# Substitutions in a minibinder against an archaeal DUF429 protein

The target is a DUF429 domain-containing protein from Archaea.

Target sequence: MKIIGLNLAVSKQSNTGFCILSEEVEVIKTLKSDEEIIGAVESFAPDIVAIATPLSFPEKGNWRKAEAELDKKKIKFTAPRGLISMEKLTLRGISLKEHFQNKGFLVIEVHAGAFCDLLKIPREKNYLHMKRLLKIYGLKLPKREFLQVELDAVTAAFTARLFLDAKVEFLGSEDEGQIVVPKVRR

Starting binder sequence: MKLEEYIKEARSLVDADDEKGLRFLRFAISNLRGADRGGDAESLRRMARRFKRIVLRFRRIIRERRQ

In silico complex, binder last:
Amino acid sequence: MKIIGLNLAVSKQSNTGFCILSEEVEVIKTLKSDEEIIGAVESFAPDIVAIATPLSFPEKGNWRKAEAELDKKKIKFTAPRGLISMEKLTLRGISLKEHFQNKGFLVIEVHAGAFCDLLKIPREKNYLHMKRLLKIYGLKLPKREFLQVELDAVTAAFTARLFLDAKVEFLGSEDEGQIVVPKVRR
Amino acid sequence: MKLEEYIKEARSLVDADDEKGLRFLRFAISNLRGADRGGDAESLRRMARRFKRIVLRFRRIIRERRQ
């Protein structure tokens, strides 16, 4: 199964994290424009694209049911409404989701912070934690310095791997949007 | 093949008493509807093929792990 993970930036002038995961972690890099992102995704032709940003707006108020469920789990998040930057990020995410779905790629919404909190790893500077986690699944993480947006794209791709292995939960509702998170034992 | 036929096929692959499969089925229907809104029949067929592979994988995993 061929996976792309995206950690989308608000600005098209800022770095978006991009990860290709198949049998191995094939690529980790940054992209900026929507055209670069679309081109890279379409040329790889993935089975699934995991995007680490809200991909829908709430019907009422500032929070989707998914945010309420994150809050109940005490997982810190930034909601899709209430801040202009998050509204812009969410609009960009929706536009890319619609484009990829129109091309027949399966799209899931993931959450880098929720991933980290649920697996009890730091949200930042987590290269060694991610390397150990991936090794358990027989995956190698290249030895170099990474931007955090790149590591967050790896978490997005790995969440899609867990999704394909039926090791996830869904937060929220079909009609309002669902966040895919790792399933953890109590 | 039309959207409803793809949805019917997806439903037939998930046992009614399989809660994990039913959660996945709801997610799949959302993605099929997304592909259908694009109006491109080939894109809908591609989505349905990808989804069918994933559903069959999921069904196999769930049956092996029975709880």
């Amino acid at each position: 199964m061929k996976i792309i993970g995206l950690n989308l930036a608000v600005s098209k002038q800022s770095n978006t994290g991009f990860c290709i995961l198949s049998e191995e972690v094939e690529v980790i890099k940054t992209l900026k424009s929507d055209e670069e992102i679309i081109g890279a995704v379409e040329s790889f032709a993935p089975d699934i694209v995991a995007i680490a940003t809200p991909l829908s707006f709430p019907e009422k108020g500032n929070w989707r049911k998914a945010e309420a469920e994150l809050d109940k789990k005490k997982i810190k998040f930034t909601a899709p409404r209430g801040l202009i930057s998050m509204e812009k990020l969410t609009l960009r995410g929706i536009s890319l989701k619609e484009h990829f779905q129109n091309k027949g790629f399966l799209v899931i919404e993931v959450h880098a912070g929720a991933f980290c909190d649920l697996l009890k790893i730091p949200r930042e500077k987590n290269y060694l934690h991610m390397k150990r986690l991936l090794k358990i699944y027989g995956l190698k993480l290249p030895k170099r310095e990474f931007l955090q947006v790149e590591l967050d794209a790896v978490t997005a791709a790995f969440t899609a791997r867990l999704f394909l292995d039926a090791k996830v939960e869904f937060l929220g509702s079909e009609d309002e949007g669902q966040i895919v998170v790792p399933k953890v034992r109590r | 093949m039309k959207l409803e036929e793809y949805i019917k096929e997806a439903r037939s692959l998930v046992d009614a008493d399989d809660e994990k499969g039913l959660r996945f089925l709801r997610f799949a229907i959302s993605n099929l509807r997304g592909a259908d809104r694009g109006g491109d029949a080939e894109s809908l067929r591609r989505m349905a093929r990808r989804f069918k592979r994933i559903v069959l994988r999921f069904r196999r995993i769930i049956r092996e792990r029975r709880q």

All structures and changes in binding described here are computed predictions, not measurements.

## 1. Binder Asn31 to arginine

Judged against the starting design, arginine in place of Asn31 is predicted to confer greatly diminished binding. The asparagine, in helix 2, hydrogen-bonds to target Gln101 and the backbone of Val107. Arginine may be too long for this site, but the model finds no reliable binding arrangement to inspect. The starting sequence remains the working design.

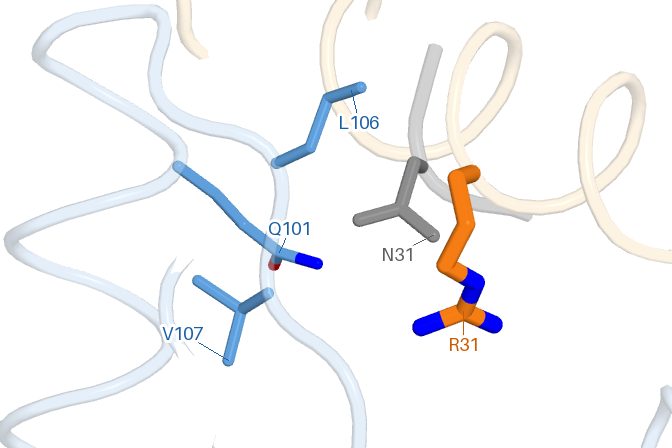
Binder Asn31 (gray) and its arginine replacement (orange), with target Gln101, Leu106 and Val107 (blue). These views use one predicted model apiece and draw its polar contacts as dashes; the text goes by what most predictions agree on, which may be fewer bonds.

## 2. Binder Arg57 to phenylalanine

With phenylalanine in place of Arg57, the predicted consequence for complex formation is a large loss. This helix 3 arginine rests against target Leu164, hydrogen-bonds to its backbone and forms a salt bridge with Asp165. Phenylalanine can supply neither polar interaction, a plausible cause, although its own placement is uncertain. Arg57 stays.

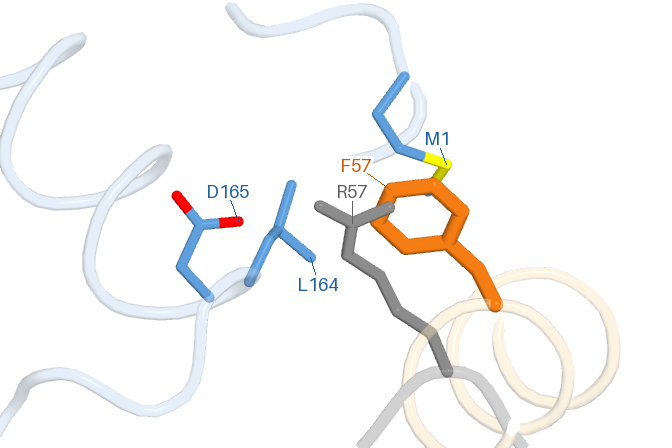
Phenylalanine in place of binder Arg57, with target Met1, Leu164 and Asp165.

## 3. Binder Ile54 to glutamine

Our model estimates that glutamine in place of Ile54 sharply diminishes binding. From helix 3, the isoleucine makes nonpolar contact with target Met1 and Leu164, a patch that probably suits a polar amide poorly. The design yields no dependable complex and is set aside.

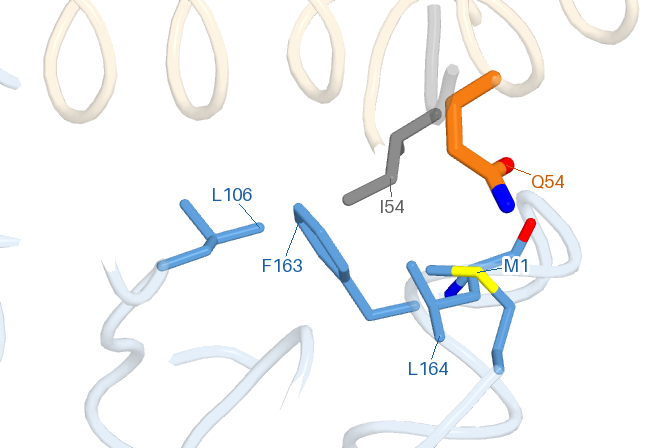
Glutamine in place of binder Ile54, with target Met1, Leu106, Phe163 and Leu164.

## 4. Binder Asn31 to serine

Relative to the working design, serine in place of Asn31 confers essentially no change in predicted binding. Serine gives up the hydrogen bonds to target Gln101 and Val107 and only grazes Gln101. Those bonds therefore seem dispensable, which points to bulk or charge as the earlier problem with arginine. Asn31 is retained.

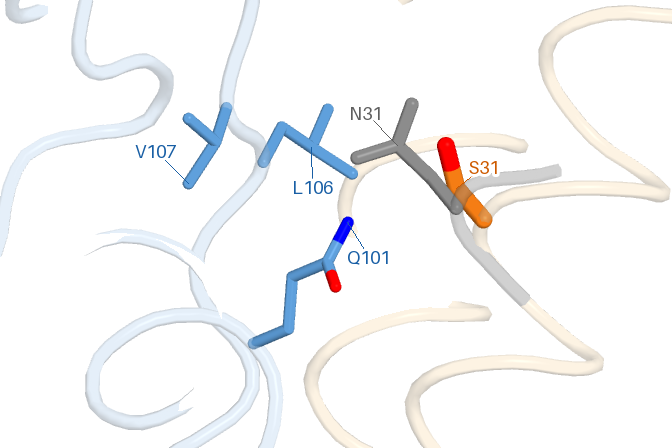
Serine in place of binder Asn31, with target Gln101, Leu106 and Val107.

## 5. Binder Arg37 to tyrosine

For tyrosine in place of Arg37, the computed effect on complex formation is a loss. The arginine, in helix 2, only brushes target Asn102, and the new design cannot be placed on the target with confidence. The contacts do not explain the result. Arg37 stays.

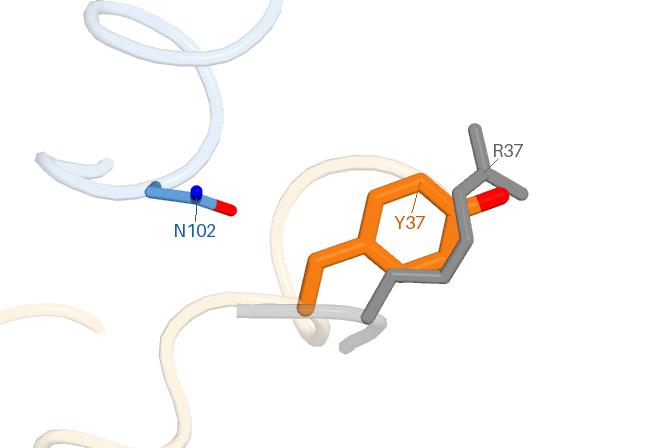
Tyrosine in place of binder Arg37, with target Asn102.

## 6. Binder Phe24 to tyrosine

The model estimates that tyrosine in place of Phe24 greatly boosts binding. The ring on helix 2 still lies against target Phe163, and the residue now also hydrogen-bonds to the Phe163 backbone. Nearby, binder Lys20 gains a hydrogen bond to the backbone of target Ala166. The added hydroxyl appears to provide a polar anchor without sacrificing aromatic packing. This becomes the working design.

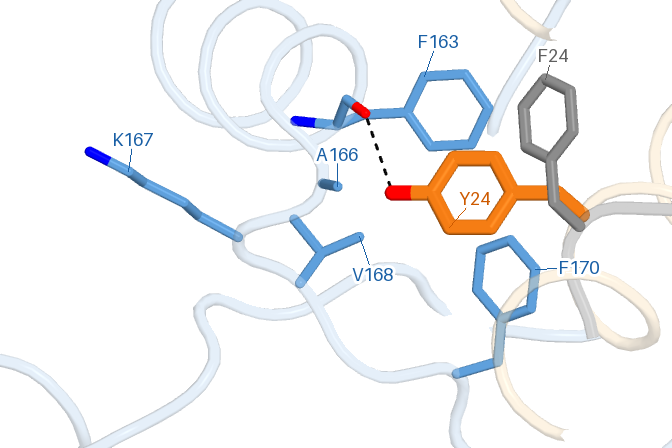
Tyrosine in place of binder Phe24, with target Phe163, Ala166, Val168 and Phe170.

## 7. Binder Met47 to phenylalanine

Judged against the working design, phenylalanine in place of Met47 is predicted to confer much weaker binding. Both side chains reach from helix 3 to target Gly104, Phe105 and Leu106, and contacts are even added elsewhere, including binder Phe58 with target Phe163. The contacts leave the loss unexplained, though a rigid ring may fit less comfortably than flexible methionine. Met47 is kept.

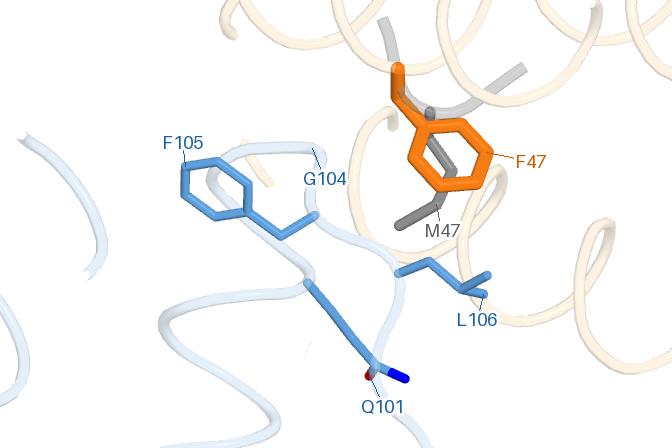
Phenylalanine in place of binder Met47, with target Gln101, Gly104, Phe105 and Leu106.

## 8. Binder Met47 to histidine

With histidine in place of Met47, the expected consequence for complex formation is a large loss. Histidine still meets target Gly104 and Phe105 but no longer Leu106. Despite some new contacts elsewhere, binder Tyr24 loses its hydrogen bond to target Phe163, and binder Arg50 its salt bridge with target Asp47. As with phenylalanine, a ring may be the wrong shape here. The working design is unchanged.

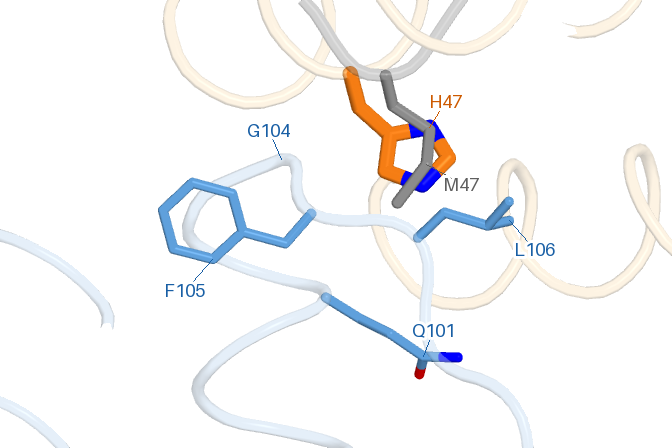
Histidine in place of binder Met47, with target Gln101, Gly104, Phe105 and Leu106.

## 9. Binder Arg65 to tryptophan

Our model estimates that tryptophan in place of Arg65 diminishes binding. Near the end of helix 3, arginine makes only glancing contact with target Ala166, whereas tryptophan leans on Lys167. The added packing brings no net benefit, and the contacts do not show why. Arg65 remains.

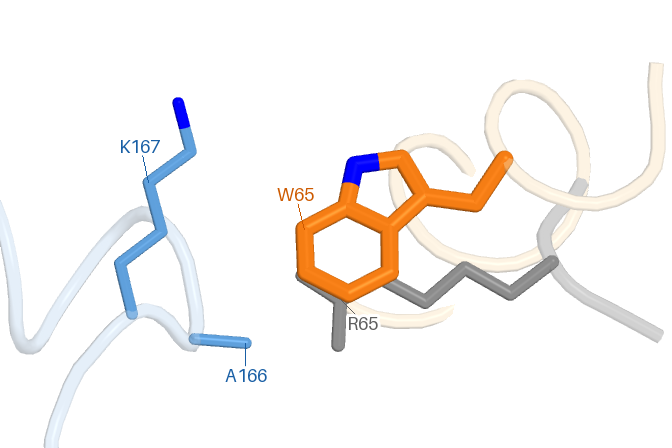
Tryptophan in place of binder Arg65, with target Ala166 and Lys167 and the previous binder superimposed on the new pose.

## 10. Binder Ala28 to leucine

Compared with the working design, leucine in place of Ala28 is predicted to confer improved binding. Alanine has no stable target contact, while leucine extends from helix 2 to target Leu106 and Phe163, probably filling hydrophobic space. Binder Tyr24 also shifts its hydrogen bonding from the backbone of target Phe163 to that of Ala166 and Val168, while binder Ser43 and Arg50 lose some contact. Leu28 is carried forward with Tyr24.

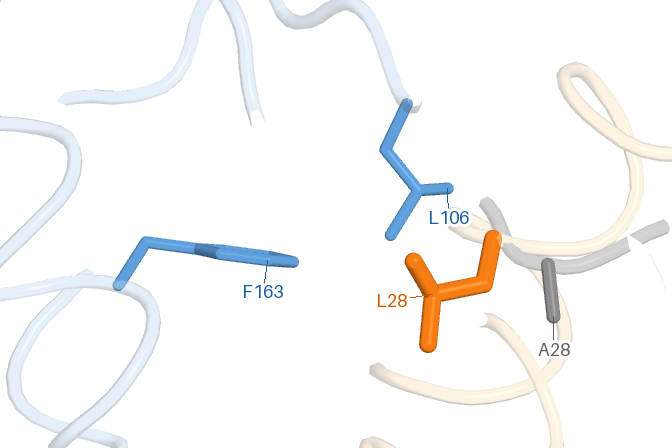
Leucine in place of binder Ala28, with target Leu106 and Phe163.

## 11. Binder Phe58 to leucine

Leucine in place of Phe58 makes no appreciable difference to predicted complex formation. This helix 3 position keeps its contact with target Leu164 and Ala166 but loses Phe163, and binder Arg57 gains contact with target Met1. A smaller hydrophobic side chain seems sufficient. The working design keeps Phe58.

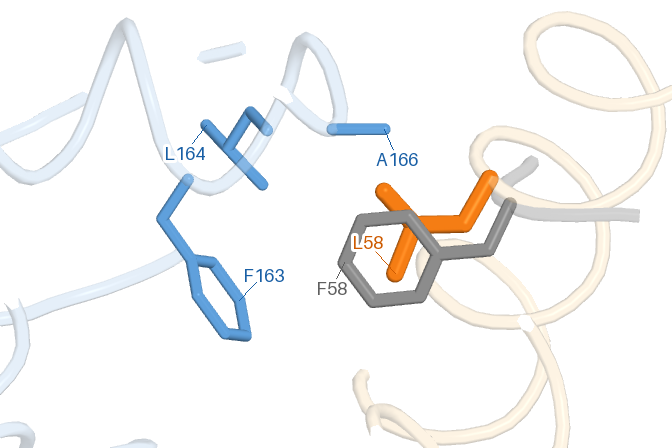
Leucine in place of binder Phe58, with target Phe163, Leu164 and Ala166.

## 12. Binder Lys20 to glutamate

The model estimates that glutamate in place of Lys20 leaves binding about the same. The lysine, in helix 2, sits near the like charge of target Lys183, and glutamate turns this pairing into a salt bridge. Screening by water may limit what such a pair contributes. The substitution is not carried forward.

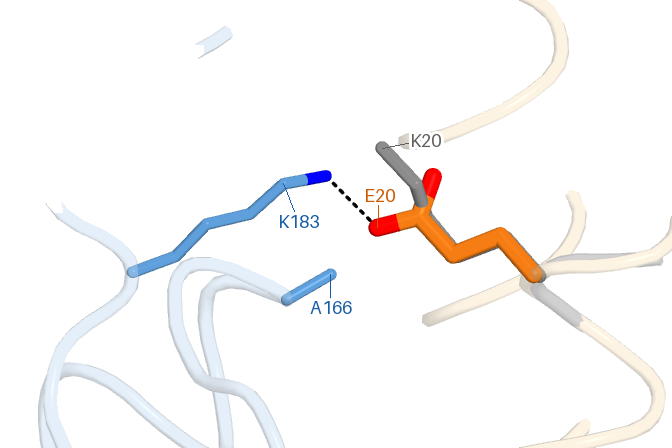
Glutamate in place of binder Lys20, with target Ala166 and Lys183.

## 13. Binder Phe27 to leucine

Against the working design, leucine in place of Phe27 confers diminished predicted binding. From helix 2, phenylalanine spans target Ile108, Phe163, Phe170, Gln178 and Val180, whereas leucine misses Gln178 and Val180. Binder Tyr24 also loses its hydrogen bonds to the target backbone, and binder Leu28 its contact with target Phe163, although binder Arg23 gains hydrogen bonds. The broad ring may both cover this surface and help seat its neighbours. Phe27 stays.

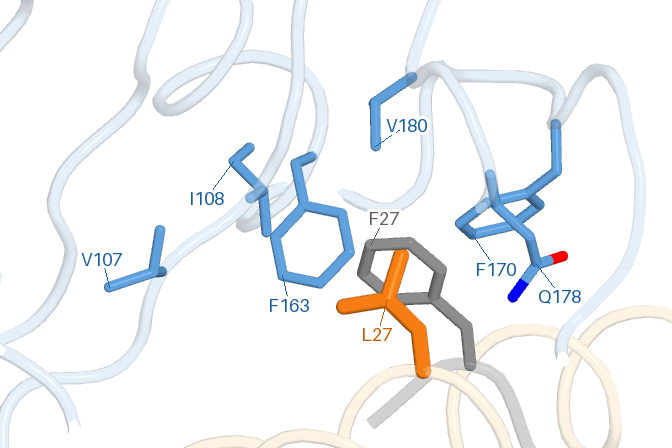
Leucine in place of binder Phe27, with target Ile108, Phe163, Phe170, Gln178 and Val180.

## 14. Binder Gly38 to serine

With serine in place of Gly38, modelled complex formation is essentially unchanged. Glycine, in helix 2, scarcely reaches target Asn102, while serine rests against it. This small contact apparently adds little, and Gly38 is retained.

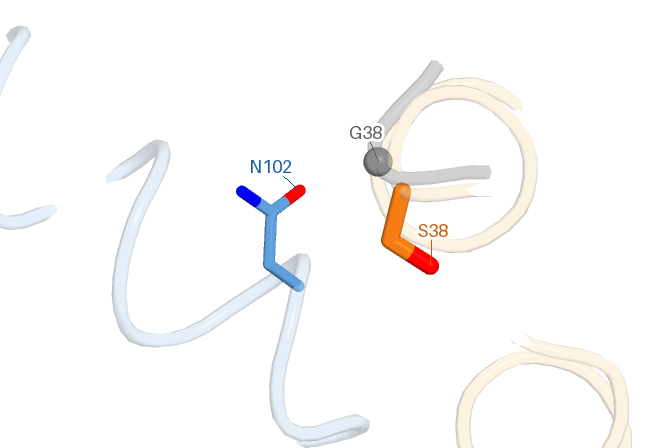
Serine in place of binder Gly38, with target Asn102.

## 15. Binder Met47 to leucine

Our model estimates that leucine in place of Met47 weakens binding. Leucine preserves contact with target Gly104, Phe105 and Leu106 but not Gln101, and contacts regained by binder Ser43 and Arg50 do not compensate. Together with the phenylalanine and histidine designs, this suggests that the site prefers a long, flexible, unbranched side chain. Met47 remains.

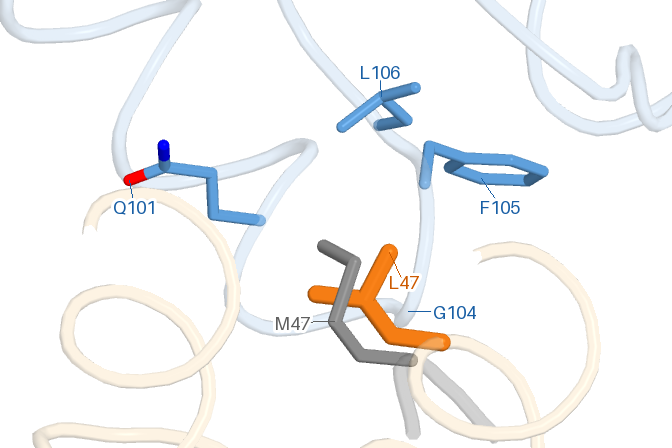
Leucine in place of binder Met47, with target Gln101, Gly104, Phe105 and Leu106.

## 16. Binder Phe51 to valine

Judged against the working design, valine in place of Phe51 is predicted to confer improved binding. The phenylalanine, in helix 3, makes no persistent target contact, and valine only skims target Leu106. Direct contact hardly explains the gain, though the smaller residue might let neighbouring binder side chains settle more favorably. Val51 is adopted.

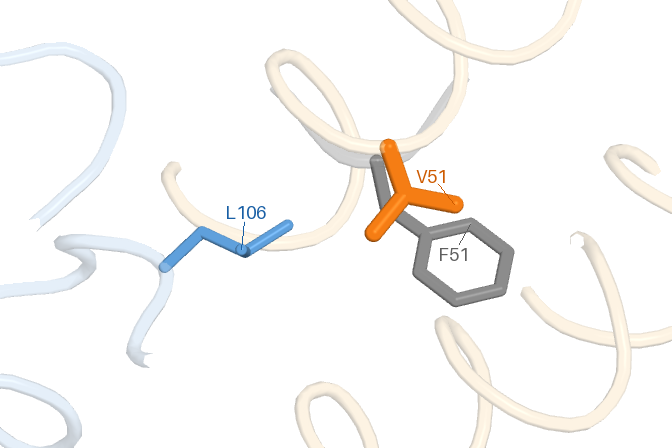
Valine in place of binder Phe51, with target Leu106.

## Final design and the target's preferences

The best design of the series combines Tyr24, Leu28 and Val51. It is predicted to bind far better than the starting design, with a confidently modelled interface.

Final binder sequence: MKLEEYIKEARSLVDADDEKGLRYLRFLISNLRGADRGGDAESLRRMARRVKRIVLRFRRIIRERRQ

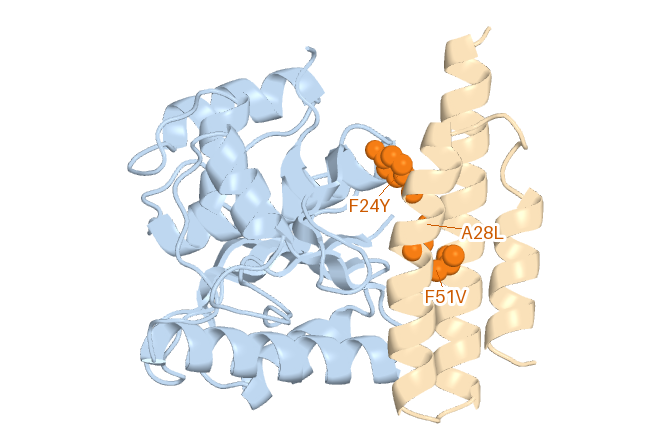
The final complex, with the target in pale blue, the binder in pale orange and binder Tyr24, Leu28 and Val51 as orange spheres.

The predictions favor a binder that covers the hydrophobic surface around target Leu106, Phe163 and Phe170 and hydrogen-bonds to the adjacent backbone. On binder helix 2, this means tyrosine at 24 for both packing and hydrogen bonding, a broad aromatic ring at 27, leucine rather than alanine at 28, and a compact polar residue at 31. On helix 3, they favor flexible methionine at 47, valine over phenylalanine at 51, a nonpolar residue at 54, and arginine at 57 to pair with target Asp165. Either phenylalanine or leucine serves at 58.

In the binder, the predictions argue against rings or leucine at 47, arginine at 31, leucine at 27, glutamine at 54, and the aromatic replacements tried for Arg37, Arg57 and Arg65. An added contact is not enough in itself: neither a salt bridge from position 20 nor extra packing from position 38 improves predicted binding.